Our target is an archaeal protein containing a nucleotidyltransferase domain, and the sequence we have may be just one domain of it. The site is a patch of helices, strands and loops, where hydrophobic side chains lie alongside charged ones. Our binder is a nanobody, which approaches with its three variable loops, CDR1, CDR2 and CDR3.

Here is the target: MVRTINTNVSEFIKKVKKKLNPEKIILFGSRARDDYLEDSDYDFVIISAEFKGMHFHDRIVRVLRLMKKPFPLDVICLTPEEFKSSLNKITILREAVNEGITI

And here is the starting nanobody: QVQLVESGGGLVQAGGSLRLSCAASGFTFSLSNMGWYRQAPGKEREFVAAISFFNDRTYYADSVKGRFTISRDNAKNTVYLQMNSLKPEDTAVYYCAVIVTMRSLSDDLYAYWGQGTQVTVSS

In silico complex, binder last:
């Protein structure tokens, strides 16, 4: 499998790191398992204190606006406190931790 | 300020058709995954259909596949549900929702809900 860094996605990750100073970014789903189709979603959990005081959807929009060129992106945006308190309660977060790649 | 306003519900005979609309405001509609859910009296809310912000990919519950079509109009900030070949079992309050993740459509991570519109299908 090509470890080809999609330039659009790699630039998105750089912007997330710069703008949101995340404690952690986790890639999960088919892109992390390397069993994806060409148009499969990139699934991320983004953990950042910058989300404090924001409604969940506003966090998602803030992150999606960092895409220079649209791509199939699905993000879960949490504060560090929310991540710790929800980890054992929400199945999708356990999938991300157990099978994901920390970026 | 987020508002989701459903309309288009009503009473219809079995075999008939209805088109639901959900007018959205107060958020960036074109970057949002949107969905329809329904709740019949005495039952739990269930997923009906979803549409992704990316390339308008669509997803359907098995019970409605082939009969219902979800679509969106980003210029009008509106999501639609075309319901054909309606059955009495489709009787429910239908809710428009903003979906947090397409990976878990029955998850409890919804961002916003509408107030719902009643659909009643008589035999």
């Amino acid at each position: 499998m090509v470890r080809t860094i999609n330039t659009n996605v790699s630039e998105f990750i750089k912007k997330v790191k710069k703008k949101l100073n995340p404690e952690k970014i986790i890639l999960f789903g088919s892109r992390a398992r390397d069993d994806y189709l060409e148009d499969s979603d990139y699934d991320f959990v983004i953990i950042s204190a910058e989300f404090k005081g924001m409604h969940f959807h506003d966090r998602i929009v803030r992150v999606l606006r960092l895409m220079k060129k649209p791509f199939p992106l699905d993000v879960i945006c949490l504060t560090p406190e929310e991540f710790k308190s929800s980890l054992n309660k929400i199945t999708i977060l356990r999938e991300a931790v157990n099978e994901g790649i920390t970026i | 300020q987020v508002q989701l306003v459903e309309s288009g519900g009503g009473l219809v005979q079995a075999g008939g058709s209805l088109r639901l609309s959900c007018a959205a405001s107060g958020f960036t509609f074109s970057l949002s995954n949107m969905g329809w859910y329904r709740q019949a009296p005495g039952k739990e809310r269930e997923f009906v259909a979803a549409i992704s912000f990316f390339n308008d990919r669509t997803y359907y519950a098995d019970s409605v596949k082939g009969r219902f079509t979800i679509s969106r109009d980003n210029a009008k900030n509106t999501v639609y549900l075309q319901m054909n070949s309606l059955k009495p079992e489709d009787t429910a309050v239908y809710y428009c929702a903003v979906i947090v993740t397409m990976r878990s459509l029955s998850d409890d991570l919804y961002a916003y809900w509408g107030q719902g519109t009643q659909v009643t299908v008589s035999s």

All the structures are computed, and each outcome comes from comparing scores of modelled interfaces, so nothing here is measured. Residues are numbered sequentially along each chain, without an antibody numbering scheme. Every replacement is in the nanobody, and each variant is made from and compared with the parent sequence, the best design up to that point.

## Variant 1: F54→M + T101→Y

We begin in two loops. F54, in CDR2, rests on the target's P70, F71 and P72, while T101, in CDR3, hydrogen-bonds to the target's D74. The variant scores below the parent sequence. It yields no reliable bound structure, so we have no new contacts to inspect and cannot tell which replacement is responsible.

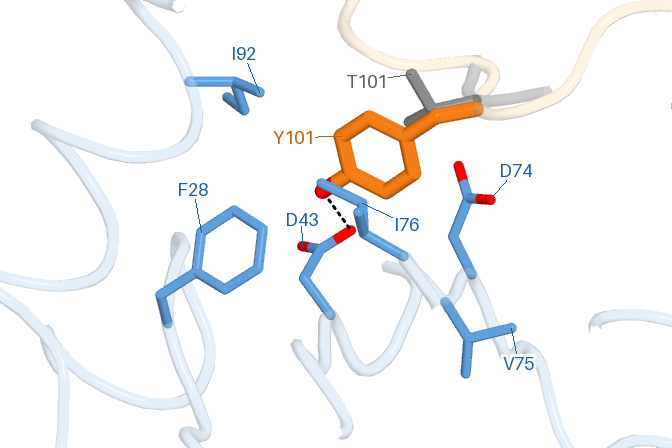
T101→Y near the target's D74, V75 and I76, with the old side chain gray, the new one orange and target residues blue. Throughout, dashed lines are the polar contacts of just the one model drawn; only those that persist from model to model count as bonds in the text.

## Variant 2: R57→S

R57, in CDR2, forms a salt bridge with the target's D41 and a hydrogen bond to the backbone of D39. With serine here, predicted binding is weaker. Again the pose is uncertain. A short, neutral side chain cannot make that salt bridge, which may matter in this starting interface.

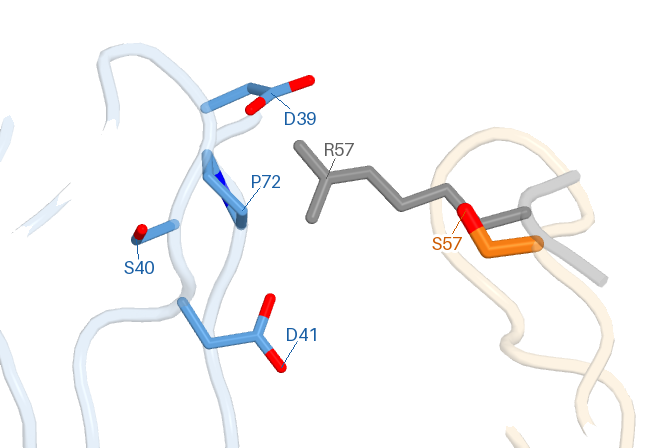
R57→S beside the target's D39, S40 and D41.

## Variant 3: R103→Y

In CDR3, R103 lies against the target's I92 and forms salt bridges with D43 and E95, but also sits near the target's positive R33. The score is essentially unchanged, so arginine stays. Tyrosine packs against the target's F28, G29, D43, I92 and E95, and hydrogen-bonds to R33 and, through its own backbone, to D74. These contacts, with relief from charge repulsion, plausibly offset the lost salt bridges.

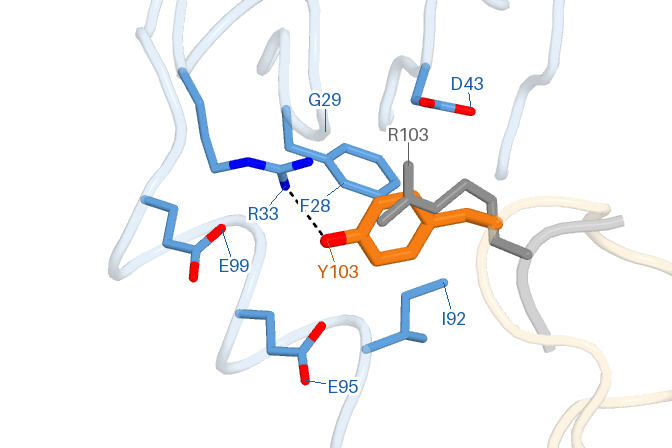
R103→Y among the target's F28, R33, D43, I92 and E95.

## Variant 4: F53→W + L109→F

F53, in CDR2, leans on the target's L64 and M67, and L109, in CDR3, on its I90. The result is a large predicted gain, and this becomes the parent sequence. Tryptophan keeps both contacts and adds a hydrogen bond to the backbone of the target's L73, something phenylalanine's ring cannot donate. F109 meets the target's I76, and the nanobody's S104 now reaches I92. Either replacement, or both, could account for the gain.

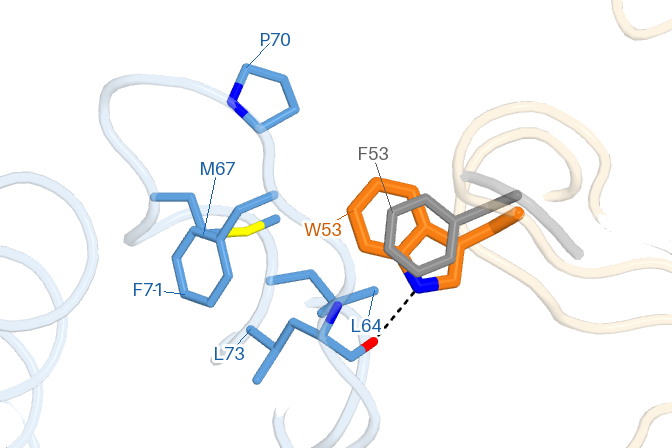
F53→W with the target's L64, M67 and L73.

## Variant 5: R57→P

We return to R57, still bonded to the target's D39 and D41. This variant scores level with the parent sequence and is not kept. Proline makes no lasting contact with the target. Elsewhere, the nanobody's T28 gains a hydrogen bond to the target's R65 as L31 loses touch with it. So the salt bridge looks dispensable here, perhaps because this parent sequence is better anchored than the one in which we tried serine.

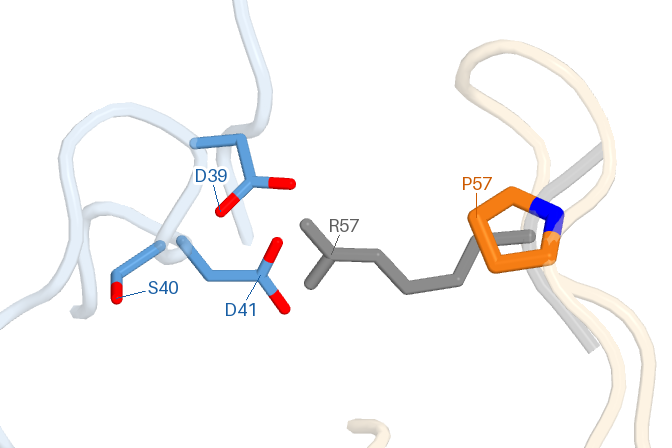
R57→P next to the target's D39, S40 and D41.

## Variant 6: F54→G

Now F54, the ring on the target's P70, F71 and P72, changes alone. The variant is inferior by the score. Glycine holds no steady contact, and a new salt bridge from the nanobody's R57 to the target's D39 does not compensate. Aromatic rings stack well against prolines, and losing that packing is the likely cost.

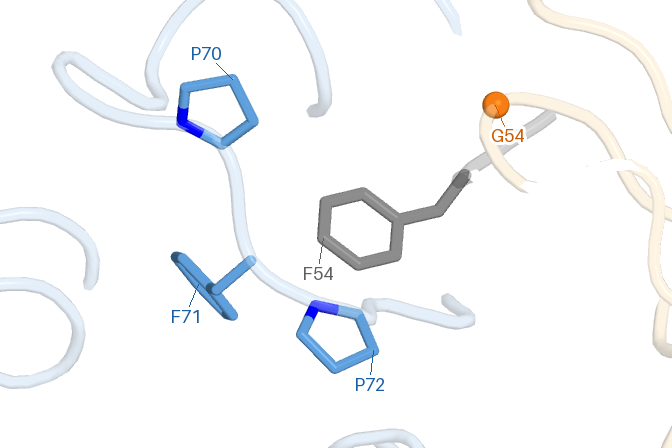
F54→G at the target's P70, F71 and P72.

## Variant 7: S32→G + F109→H

S32, in CDR1, hydrogen-bonds to the target's H57, and F109 touches its I76. Together the replacements give a predicted loss. Glycine only grazes H57, histidine sits against the target's I90, and the nanobody's Y110 picks up the target's F56, L78 and S86. A polar ring may suit these isoleucines less well, though glycine could also be loosening CDR1.

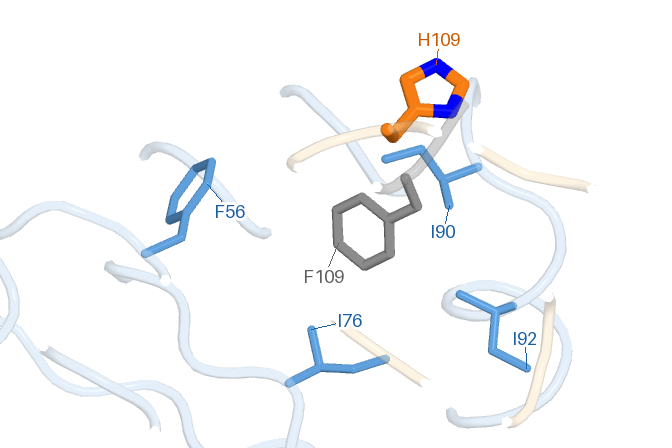
F109→H near the target's I76, I90 and I92.

## Variant 8: S32→A

What about removing only the hydroxyl that links S32 to the target's H57? Predicted binding is about the same, and we keep serine. Alanine has no stable target contact, while the nanobody's R57 gains a salt bridge to D39 and its Y110 touches F56. The serine's hydrogen bond appears to be optional.

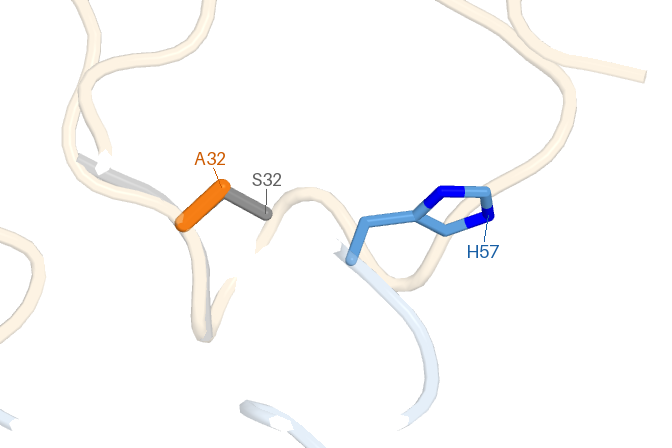
S32→A beside the target's H57.

## Variant 9: W53→V

W53 covers the target's L64 and M67 and bonds to the backbone of L73. With valine, the variant scores far below the parent sequence. The small side chain just brushes L64, and the nanobody's F54 shifts onto L64, M67 and L73, letting go of P70. It seems to be filling the vacancy, which suggests this hydrophobic patch needs a large side chain at 53.

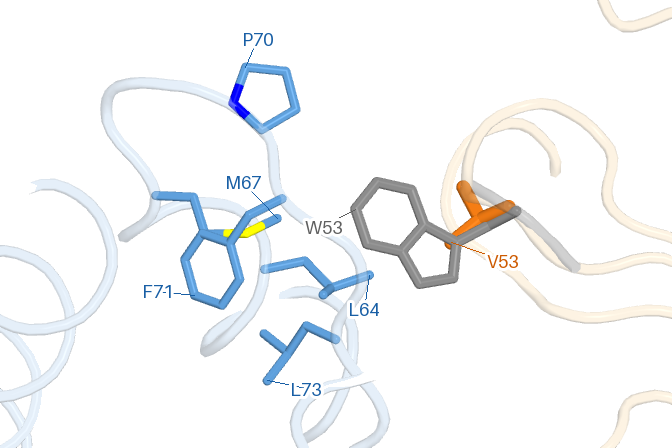
W53→V facing the target's L64, M67 and L73.

## Variant 10: L31→I + R57→T

L31, in CDR1, lies along a target helix at V61, L64 and R65, while R57 holds the target's D39 and D41. Predicted binding is much weaker. Isoleucine keeps V61 and L64 but loses R65, and threonine finds no steady partner. Since proline was tolerated at 57, we might suspect isoleucine's different branching, but neither replacement is tested alone.

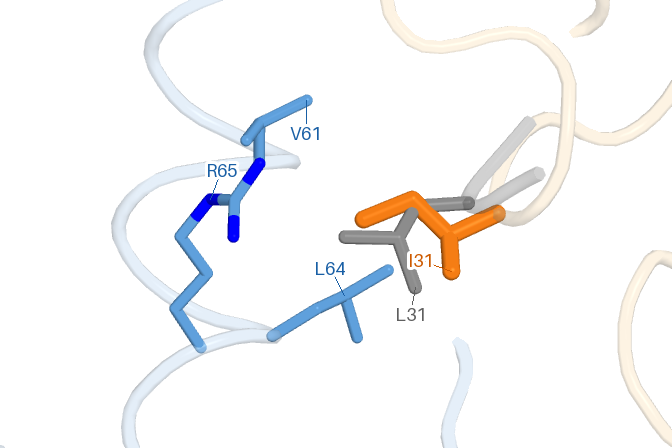
L31→I along the target's V61, L64 and R65.

## Variant 11: L31→F + F54→I

Here L31, on that same helix, changes together with F54, on the target's P70 to P72 loop. We see a large predicted loss, with no trustworthy pose. Phenylalanine may crowd the helix, or isoleucine may be a poor substitute for a flat ring. We cannot separate the two.

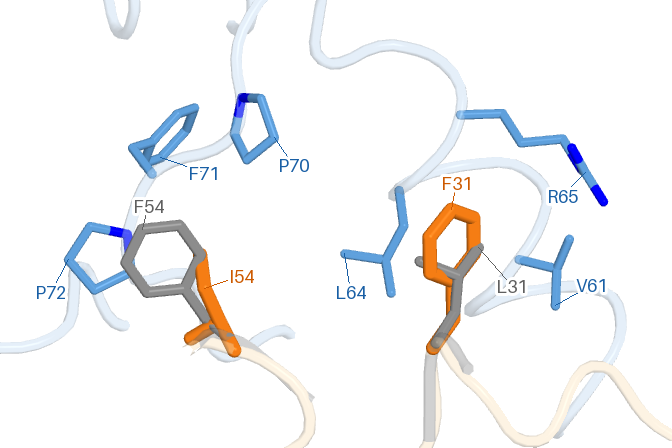
L31→F + F54→I with the target's V61, L64, R65, P70, F71 and P72.

## Variant 12: V100→L + Y112→F

Both positions are in CDR3. V100 scarcely reaches the target's I60, D74 and V75, and Y112 rests on its H57. The variant is superior by the score and becomes the parent sequence. Leucine packs against the target's F56 and I60, while phenylalanine keeps the H57 contact. Leucine's longer reach into a hydrophobic spot is an appealing explanation, although dropping the tyrosine hydroxyl may contribute too.

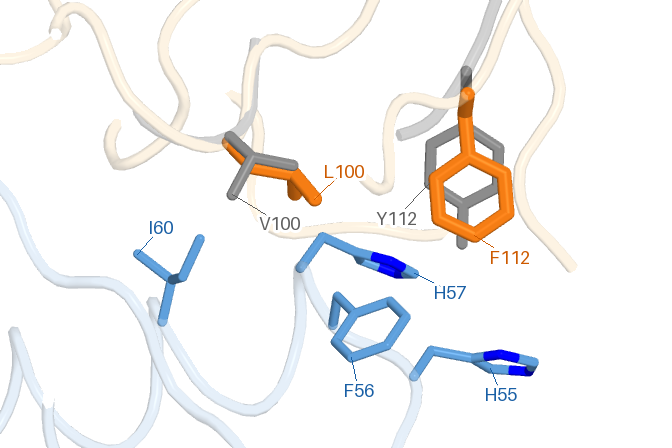
V100→L + Y112→F by the target's H55, F56, H57 and I60.

## Variant 13: Y110→L

Y110, in CDR3, has no consistent target contact in this parent sequence. The variant scores above it, and we carry leucine forward. Leucine makes no consistent contact either. Elsewhere, the nanobody gains hydrogen bonds from T28 to R65 and from S32 to H57, plus packing of V98 on H57. Its V2, L31 and T101 lose the target's H57, V61 and I76, respectively. The effect may be indirect, through the shape of the loop, but the contacts do not settle it.

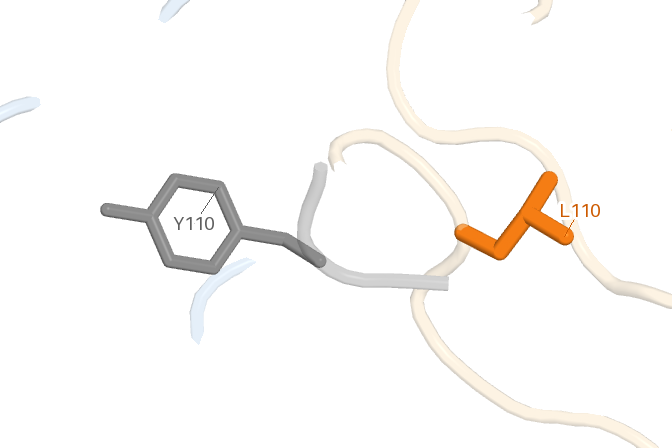
Y110→L, with the old binder laid onto the new pose and no target residue close enough to draw.

## Variant 14: T101→L + R103→L

T101 hydrogen-bonds to the target's D74, and R103 pairs with its D43 and E95 while touching F28 and I92. This variant is far inferior by the score. L101 lies against the target's D74, I76 and I92, L103 keeps F28 and I92, and the nanobody's F112 loses H55. Three acidic groups have lost polar partners, a probable cost. Tyrosine at 103 also gave up the salt bridges, but offered a hydrogen bond and broader packing in return.

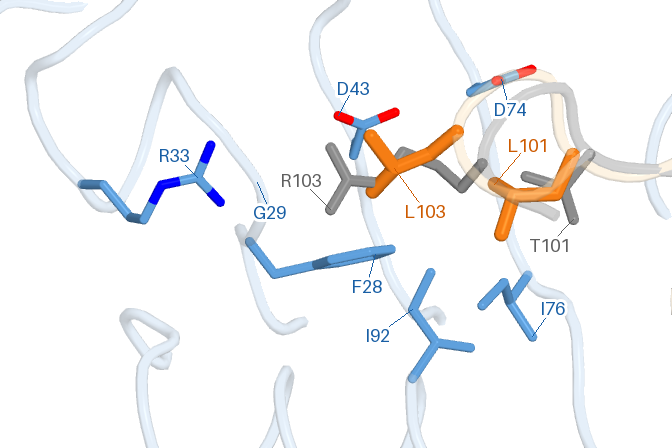
T101→L + R103→L among the target's F28, D43, D74, I76 and I92.

## Variant 15: S32→E

Back in CDR1, glutamate replaces the serine bonded to the target's H57. Predicted binding is weaker. E32 presses against the target's H57 and V61 without that hydrogen bond. The nanobody's L31 regains V61, but V98 loses H57 and F112 loses H55. As alanine was tolerated in an earlier parent sequence, added bulk or charge is a likelier cause than the missing bond.

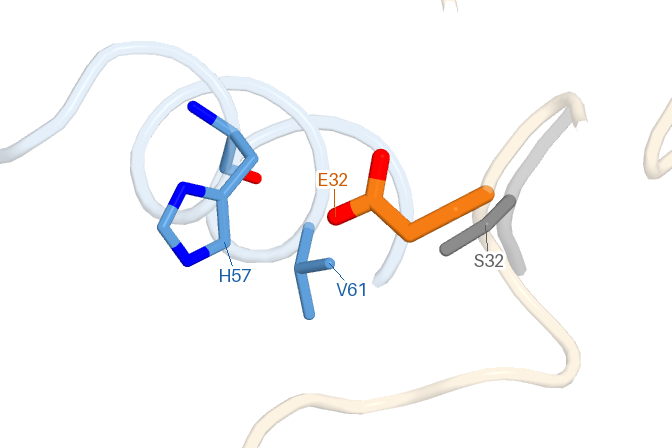
S32→E against the target's H57 and V61.

## Variant 16: F54→P + T101→K

These replacements remove the ring on the target's P70, F71 and P72 and the threonine bonded to its D74. The predicted loss is large, and no dependable pose emerges. Lysine could in principle pair with aspartate, but we have no evidence that it does, and proline may distort CDR2. Either could be at fault.

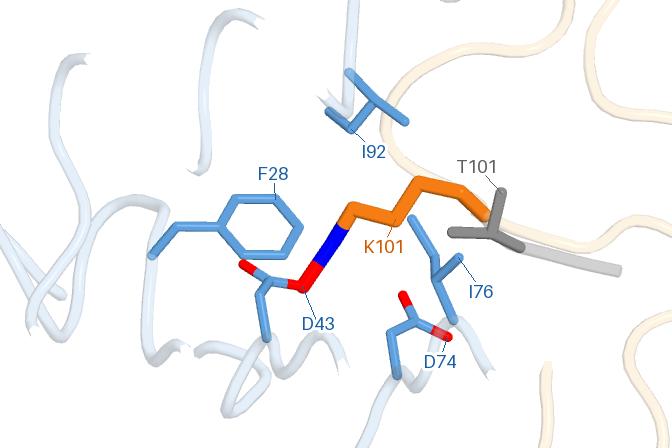
T101→K near the target's D43, D74 and I76.

## Variant 17: A111→Y

A111, in CDR3, makes only glancing contact with the target's H55 and H57. The variant scores below the parent sequence. Tyrosine does reach the target's F56 and H57, and the nanobody's L31 picks up V61, but V98 and F112 lose their hold on H57 and H55, respectively. The ring apparently gains its contacts at its neighbours' expense.

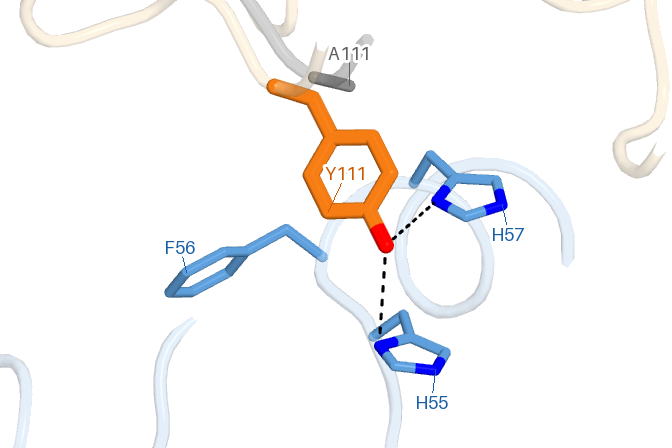
A111→Y beside the target's H55, F56 and H57.

## Variant 18: T28→F + L100→W

T28, in CDR1, touches the target's V61 and hydrogen-bonds to R65, while L100 fits against its F56, H57 and I60. Predicted binding is much weaker. The new phenylalanine meets V61 and R65 without the bond, and tryptophan contacts F56, I60 and L78. Despite some packing gained elsewhere, the nanobody's S32, V98 and F112 all lose contacts with the target's histidines. Tryptophan may be too large, though the lost bond at 28 could matter as well.

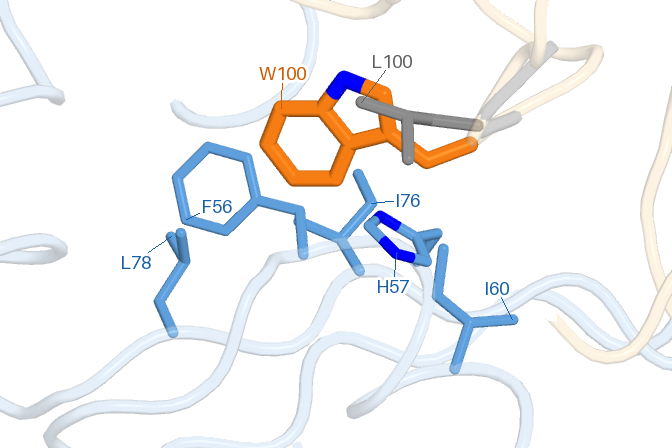
L100→W among the target's F56, H57, I60 and L78.

## Variant 19: T101→N

This time T101, the partner of the target's D74, changes alone. The outcome is a predicted loss. Yet asparagine keeps a hydrogen bond to D74 and adds packing against the target's I76, so the contacts do not explain it. Threonine's compact, branched shape may support the loop better.

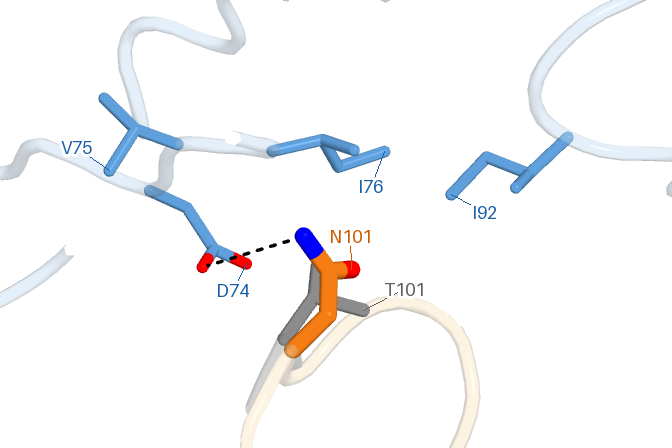
T101→N with the target's D74, V75 and I76.

## What this target wants

The best design is variant 13, which carries F53→W + V100→L + L109→F + Y110→L + Y112→F. It scores far above the start, and its interface is modelled with confidence.

Its sequence is: QVQLVESGGGLVQAGGSLRLSCAASGFTFSLSNMGWYRQAPGKEREFVAAISWFNDRTYYADSVKGRFTISRDNAKNTVYLQMNSLKPEDTAVYYCAVILTMRSLSDDFLAFWGQGTQVTVSS

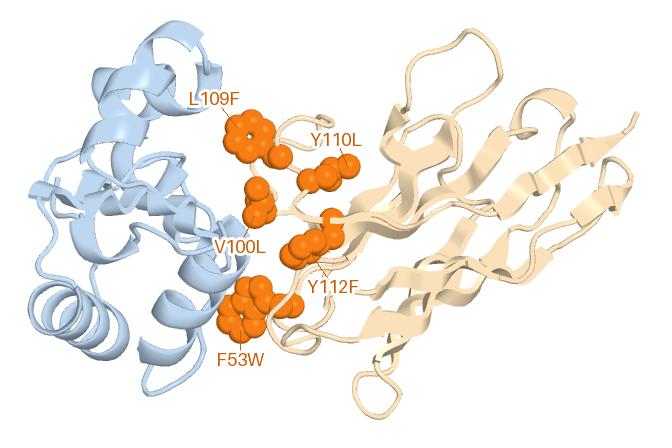
The final complex, with the target pale blue, the nanobody pale orange and side chains that differ from the start as orange spheres.

The predictions favor two aromatics in CDR2. W53 covers the target's L64, M67 and P70 and bonds to the L73 backbone, while F54 lies on the P70 to P72 loop. Shrinking either brings a predicted loss.

In CDR3, they favor leucine at 100 against the target's F56, H57 and I60, with phenylalanines at 109, now on I90 and I92, and at 112, on H55 and H57. Each of these arrived in a pair, so its own share is uncertain. Leucine at 110 is preferred to tyrosine for reasons that remain unclear. The target's acidic patch seems to want polar partners: threonine at 101 and the M102 backbone for D74, and arginine at 103 for D43 and E95, where tyrosine scored about as well in the starting design.

In CDR1, the predictions favor keeping T28 and L31 against the target's helix, though both were changed only in pairs, and a small residue at 32. The R57 salt bridge appears negotiable, depending on the replacement and the parent sequence. What they advise against is stripping both polar side chains from 101 and 103, or adding bulk at 32, 111 and possibly 100, where new contacts around the target's H57 come with the loss of existing ones.